Side-chain replacements in a minibinder against a DUF1364 protein

The target is a DUF1364 domain-containing protein from Alphaproteobacteria.

Target sequence: MGIVSQKLRNSACGQDCSFSIPGVCNHNPETVVLCHAPSEVKGIGNKSHDYHAAFGCSACHEALDQHRLPEKWHEYFYWLRGLQRTWTIWVEHGLVIIPVDPATAKRRRKKKAKMPSRPIPSRPFPKRAKERA

Starting binder sequence: PDEEFLEYVRARIRAMSRLIYLPGPAPPGLSGEELERKRRAYLAFSRRSDAAFERAFREHLEEMRRARANQ

All structures and binding outcomes here are computed predictions, and none has been tested by experiment.

The first variant is Phe53Lys/Leu61Tyr, in the binder's second helix. In the starting design, our initial baseline, Phe53 lies against target Phe77, Leu80 and Arg81, and Leu61 against target Trp73. With these replacements, predicted affinity falls steeply, and the baseline stands. The variant cannot be placed reliably on the target. A charge forced into a largely hydrophobic patch is a plausible cause, although the two replacements are not separated.

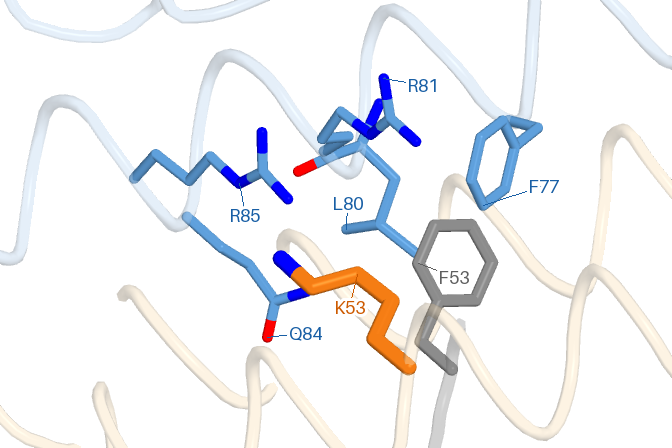
Phe53Lys laid onto the earlier pose near target Phe77, Leu80 and Arg81, with the old side chain gray, the new one orange and target residues blue. Each close-up shows one of several predicted models, with close polar atoms joined by dashes; the description keeps to bonds found in a majority of the models.

Asp50Gln changes a second-helix residue that only grazes target Gln84 and Arg85. The variant gives a large predicted gain in affinity and becomes the baseline. Gln50 rests against target Gln84 and hydrogen-bonds to Thr88, while binder Ile13 and Ser17 gain contact with target Trp87. The longer, neutral amide probably reaches a polar partner that aspartate cannot.

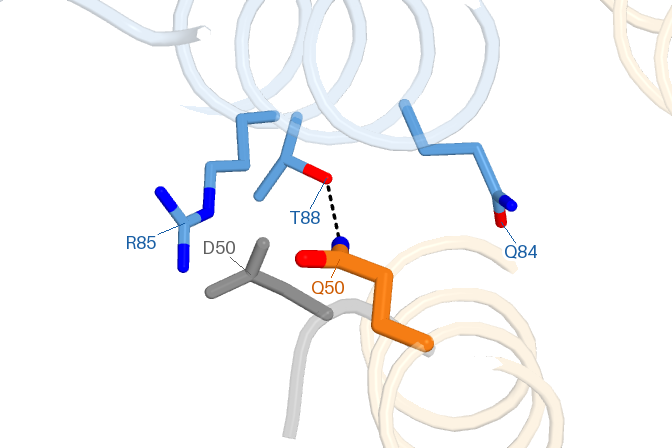
Asp50Gln beside target Gln84, Arg85 and Thr88.

In Tyr21Phe/Glu54Met, the original loop tyrosine pairs its backbone with target Ile97 and touches Pro99. Glu54, in the second helix, lies against target Phe77 and forms a salt bridge with Arg81. The pair is predicted to be highly detrimental to binding and is dropped. The binder shifts, Phe21 loses the backbone pairing, and Met54 keeps only the Phe77 contact. Either lost polar interaction could account for the result.

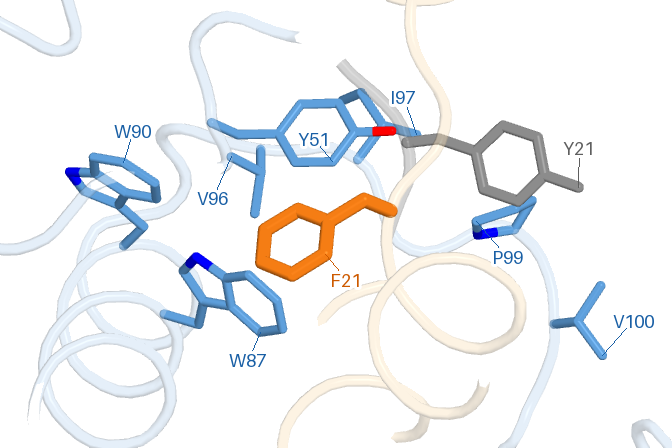
Tyr21Phe near target Val96, Ile97 and Pro99.

Lys38Arg/Glu63Ala alters the second helix, where Lys38 touches target Pro99 and Val100 and Glu63 has no lasting partner. The model suggests that affinity ends up lower than before, so neither is kept. Arg38 spreads over target Ile98, Asp101 and Pro102 and hydrogen-bonds to the Pro99 backbone. Binder Leu6 and Leu35 lose contacts, which may offset these additions.

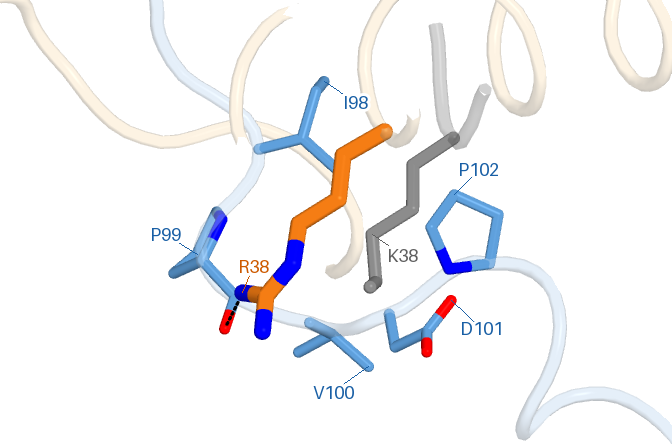
Lys38Arg along target Ile98 to Pro102.

Lys38Arg/Arg68Lys combines the same arginine with a change at binder Arg68, which forms a salt bridge with target Glu71. Predicted affinity declines, and the baseline is unchanged. Arg38 again bonds to the target backbone, but Lys68 makes no bridge, and binder Leu30 and Leu35 leave target Pro99. Both replacements may contribute.

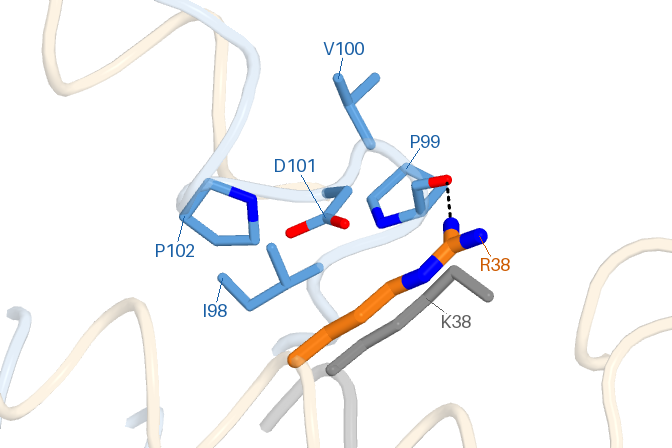
Lys38Arg with target Ile98, Pro99 and Asp101.

Leu35Arg/Lys38Arg replaces two second-helix residues that both touch target Pro99. The result is a predicted loss of affinity, and the variant is set aside. The binder shifts, and Arg35 finds no stable partner. All three Arg38 variants lose the contact between binder position 35 and target Pro99, suggesting that the bulky guanidinium group gains its hydrogen bond at the expense of neighboring packing.

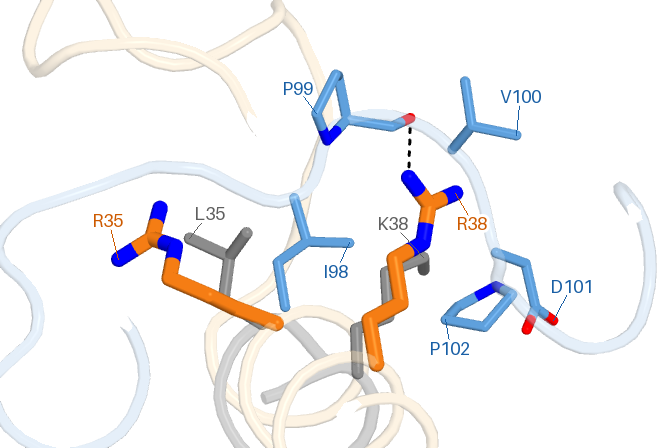
Leu35Arg/Lys38Arg beside target Ile98 to Pro102.

Pro27Glu/Glu54Lys changes a loop proline that brushes target Pro99 and the glutamate paired with target Arg81. It is predicted to harm binding severely and is discarded. Neither new residue holds a contact, and the pose moves. Reversing the charge next to Arg81 probably turns attraction into repulsion, though losing proline may also loosen the loop.

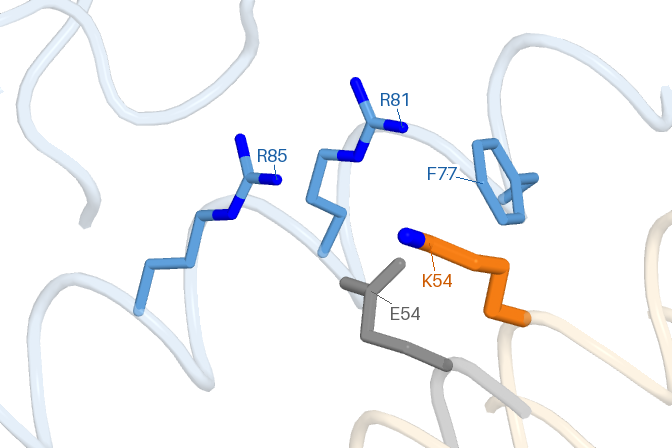
Glu54Lys near target Phe77, Arg81 and Arg85.

Leu61Ile acts alone on a leucine that rests against target Trp73. The model leaves affinity about where it was, and Leu61 stays. Isoleucine only skims the ring, so close packing here seems dispensable. This also points toward Phe53Lys as the more damaging half of the first variant.

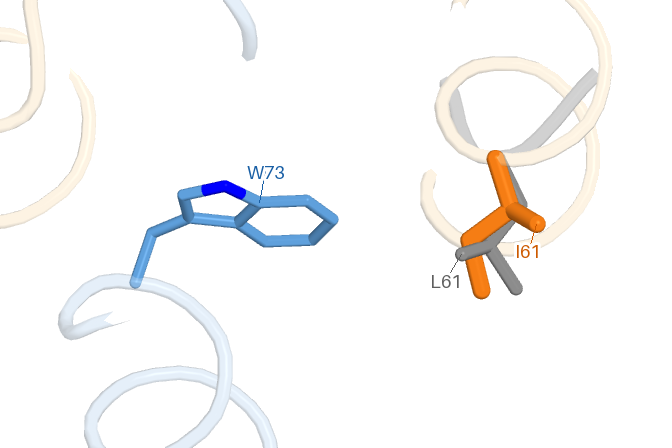
Leu61Ile at target Trp73, with the old binder laid onto the new pose.

Met16Tyr/Glu54Phe replaces a first-helix methionine lying on target Trp87, along with the salt-bridging Glu54. Modelled affinity drops sharply, and the pair is not retained. Tyr16 touches target Gln84 and Trp87, and Phe54 touches Phe77. The bridge to target Arg81 is gone again, and aromatic packing apparently cannot make up for it.

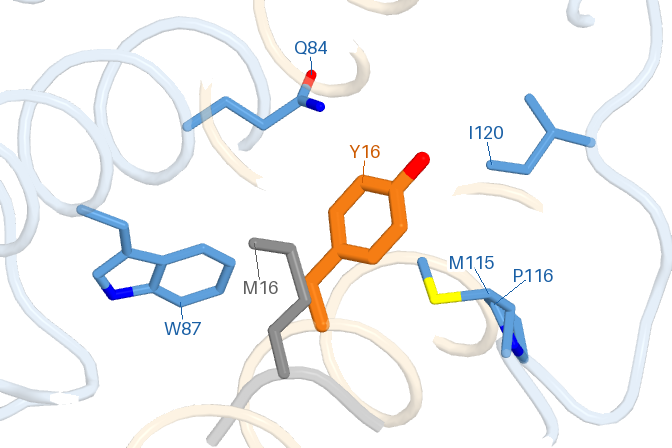
Met16Tyr beside target Gln84 and Trp87.

Arg12Asn/Ser17Met lies in the first helix, where Arg12 touches target Leu80 and Ser17 touches Tyr51 and Trp87. This variant brings a predicted affinity gain and becomes the baseline. Asn12 keeps the Leu80 contact, while Met17 meets target His52 and Trp87. As the binder shifts, its Asp2 gains a hydrogen bond to target Trp73 and its Arg10 loses one to the target Glu40 backbone. Methionine may fill the aromatic surroundings better than serine, but the credit belongs to the pair.

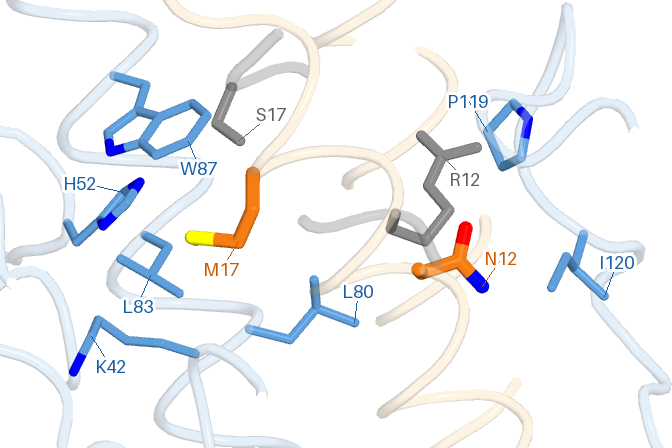
Arg12Asn/Ser17Met among target His52, Leu80, Leu83 and Trp87.

Phe5Asp/Met64Lys changes one residue in each helix. Both originals touch target Trp73, and Phe5 also touches Phe77. The combination is predicted to be strongly detrimental and is rejected. Asp5 leaves both rings, while Lys64 trades Trp73 for a salt bridge with target Glu71. Stripping nonpolar cover from these aromatics probably costs more than the bridge returns.

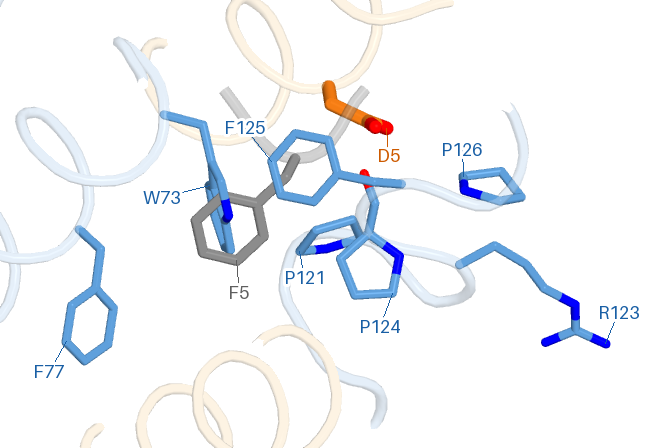
Phe5Asp with target Trp73, Phe77 and Phe125.

In Met16Ile/Glu59Arg, the original Met16 touches target Leu83, Gln84 and Trp87, whereas second-helix Glu59 makes no lasting contact. Computed affinity remains about the same, and so does the baseline. Ile16 retains Gln84 and Trp87, and Arg59 stays unengaged. Another aliphatic side chain seems sufficient at position 16.

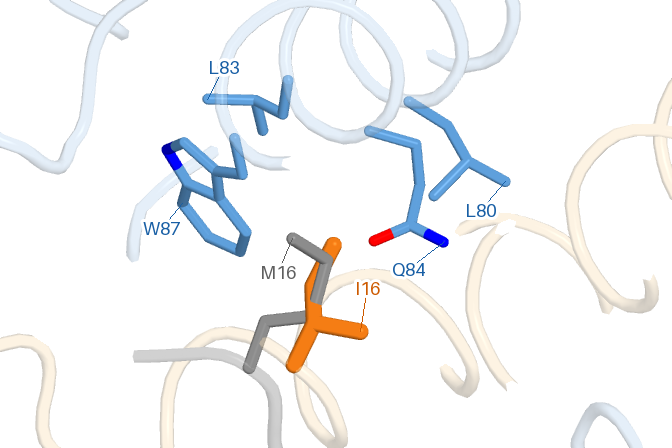
Met16Ile near target Leu83, Gln84 and Trp87.

Arg55Leu/His60Phe affects the second helix, where Arg55 has no regular target partner and His60 leans on target Trp73. Predicted affinity falls a long way, and neither replacement is kept. Phe60 touches target Trp73 and Phe125, but the binder moves and its Asp2 loses hold of Trp73. That loss may matter, as may some role of Arg55 within the binder.

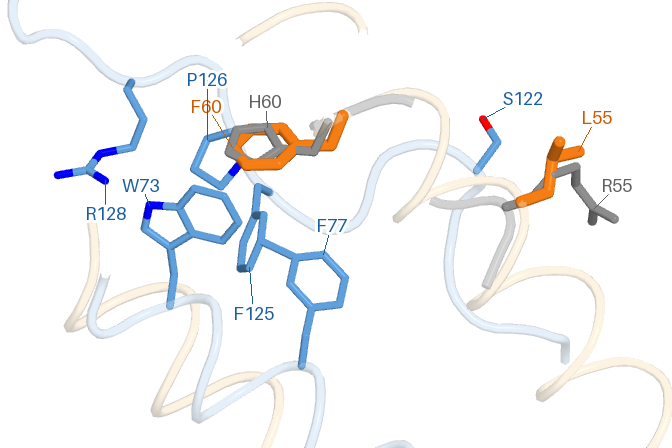
Arg55Leu/His60Phe with target Trp73, Phe77 and Phe125.

Met16Arg/Glu54Ile replaces the methionine on target Trp87 and the glutamate that now bridges both target Arg81 and Arg85. The variant shows a large predicted loss and is dropped. Arg16 still touches target Gln84 and Trp87, but Ile54 scarcely reaches Phe77, and binder Gln50 loses its bond to target Thr88. The missing carboxylate is the likeliest cause, since it is common to all four Glu54 variants.

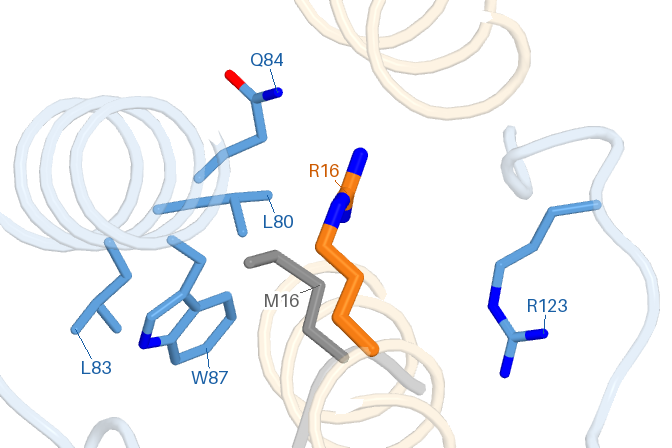
Met16Arg beside target Leu83, Gln84 and Trp87.

Leu30Lys/Arg55Tyr changes a loop residue and a helix residue, neither in steady contact with the target in this baseline. It is predicted to be very unfavorable for binding and is not carried forward. The new side chains are also unengaged, although the pose shifts and binder Val9 leaves target Phe77. The contacts do not explain so large an effect.

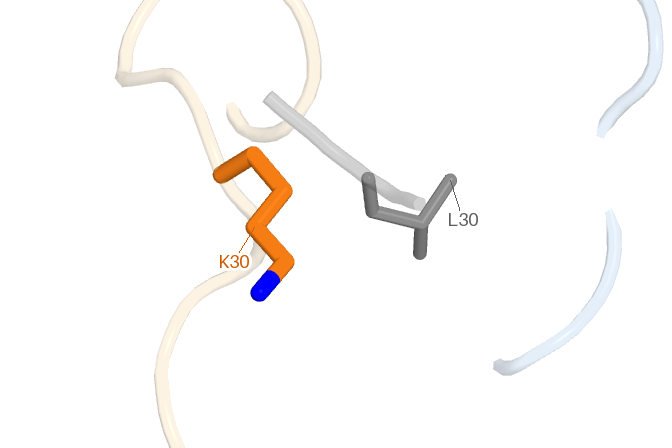
Leu30Lys, with the old binder laid onto the new pose and no target residue near enough to draw.

Ala41Ile/Leu61Lys replaces a second-helix alanine that grazes target Pro102 and the leucine on target Trp73. The model suggests essentially unchanged affinity, so the baseline holds. Ile41 settles on Pro102, and Lys61 still touches Trp73, presumably through its methylene groups. Elsewhere one salt bridge forms and another breaks, and these changes may cancel.

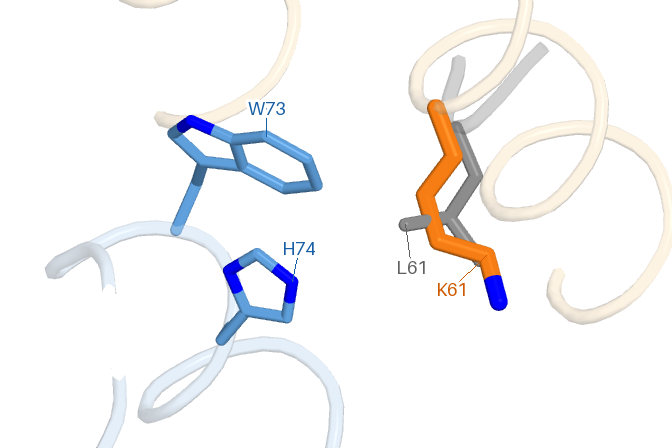
Leu61Lys beside target Trp73 and His74.

Met16Leu/Tyr21Trp alters the methionine against target Leu83, Gln84 and Trp87 and the loop tyrosine against target Ile97 and Pro99. Predicted affinity is preserved, and the variant is not adopted. Leu16 keeps Gln84 and Trp87. Trp21 reaches target Tyr51, Trp87, Val91, Val96 and Pro99 in a shifted pose, apparently exchanging one workable loop arrangement for another.

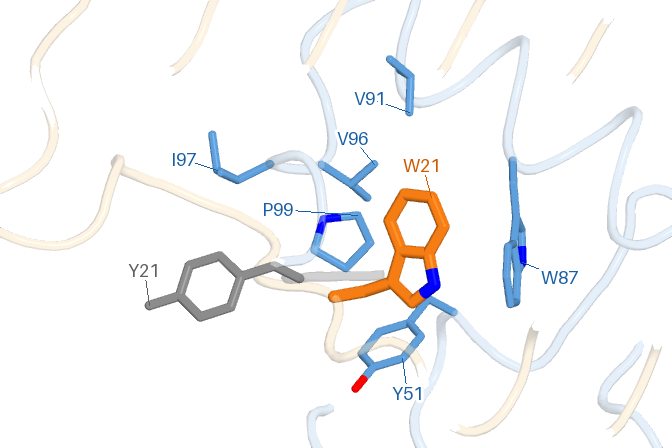
Tyr21Trp among target Tyr51, Trp87, Val91, Val96 and Pro99.

Ala15Phe/Pro25Met changes a first-helix residue and a loop residue, both without lasting target contacts. The variant yields a predicted gain in affinity and becomes the baseline. Phe15 lies against target Pro102, Ala105 and Arg107, and Met25 reaches target Ile3. The binder resettles, with its Ile13 gaining target Trp79 and Leu83 while its Asn12 and Met16 give up some contacts. Extra nonpolar burial at the rim probably helps, though neither replacement is tested alone.

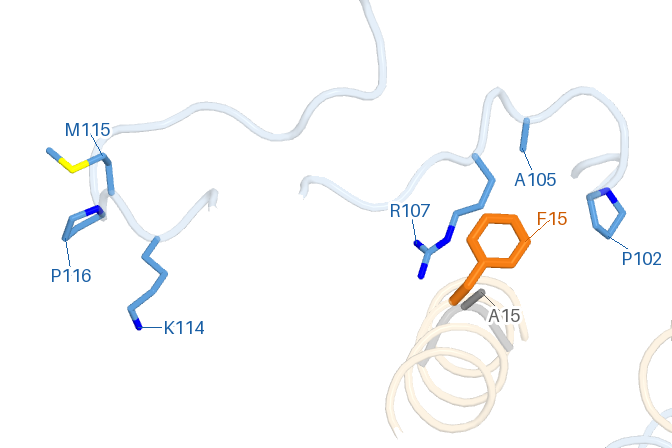
Ala15Phe with target Pro102, Ala105 and Arg107.

Leu19Trp/His60Met replaces a first-helix leucine touching target Val100 and Pro102 and the histidine on target Trp73. It is predicted to be neutral for binding, and the baseline remains. Trp19 keeps Val100 and hydrogen-bonds to target Ser117, while Met60 touches target Trp73 and Arg128. Contacts gained and lost elsewhere seem to balance. Histidine thus appears dispensable at position 60, which adds to the suspicion that Arg55 matters.

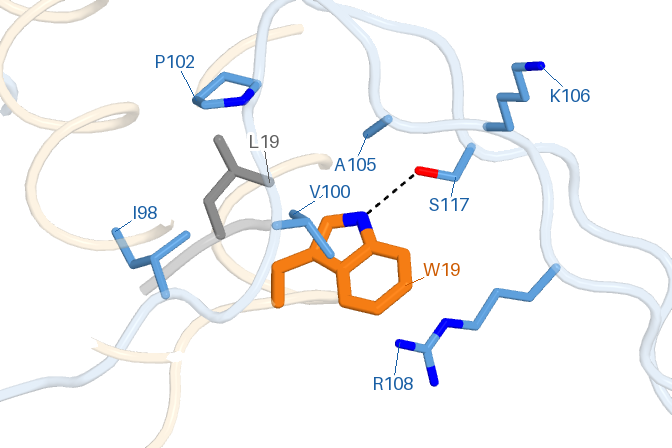
Leu19Trp near target Val100, Pro102 and Ser117.

The best design overall carries Arg12Asn/Ala15Phe/Ser17Met/Pro25Met/Asp50Gln. Its interface is modelled with confidence, and its predicted binding is far better than that of the start.

Final binder sequence: PDEEFLEYVRANIRFMMRLIYLPGMAPPGLSGEELERKRRAYLAFSRRSQAAFERAFREHLEEMRRARANQ

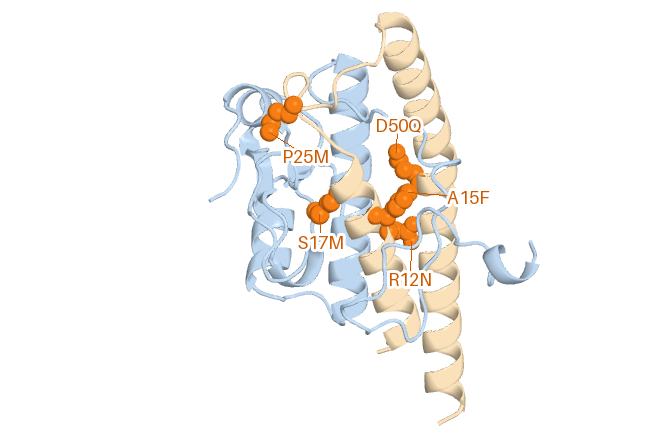
The final complex, with the target pale blue, the binder pale orange and side chains that differ from the start as orange spheres.

The predictions favor a binder that covers the target helix from Trp73 to Val91 with nonpolar side chains. Binder Phe5, Val9, Ile13, Phe53 and Phe57 cover the stretch around target Trp73, Phe77 and Leu80, while binder Met16, Met17 and Ile20 gather around target Trp87. Position 16 also accepts isoleucine or leucine, and positions 60 and 61 allow some variation. Large nonpolar residues at binder positions 15 and 25, introduced together, extend the interface, and binder Tyr21 and Lys38 hold the target segment from Ile97 to Val100.

Among polar residues, the predictions favor glutamine at binder position 50, bonded to target Thr88, which is the only gain traced to a single replacement. They also favor glutamate at position 54, opposite target Arg81. They disfavor charges in place of binder Phe5 or Phe53, arginine at position 38, and removal of Glu54 or Arg55, although each of these warnings rests on paired replacements and the role of Arg55 remains unexplained.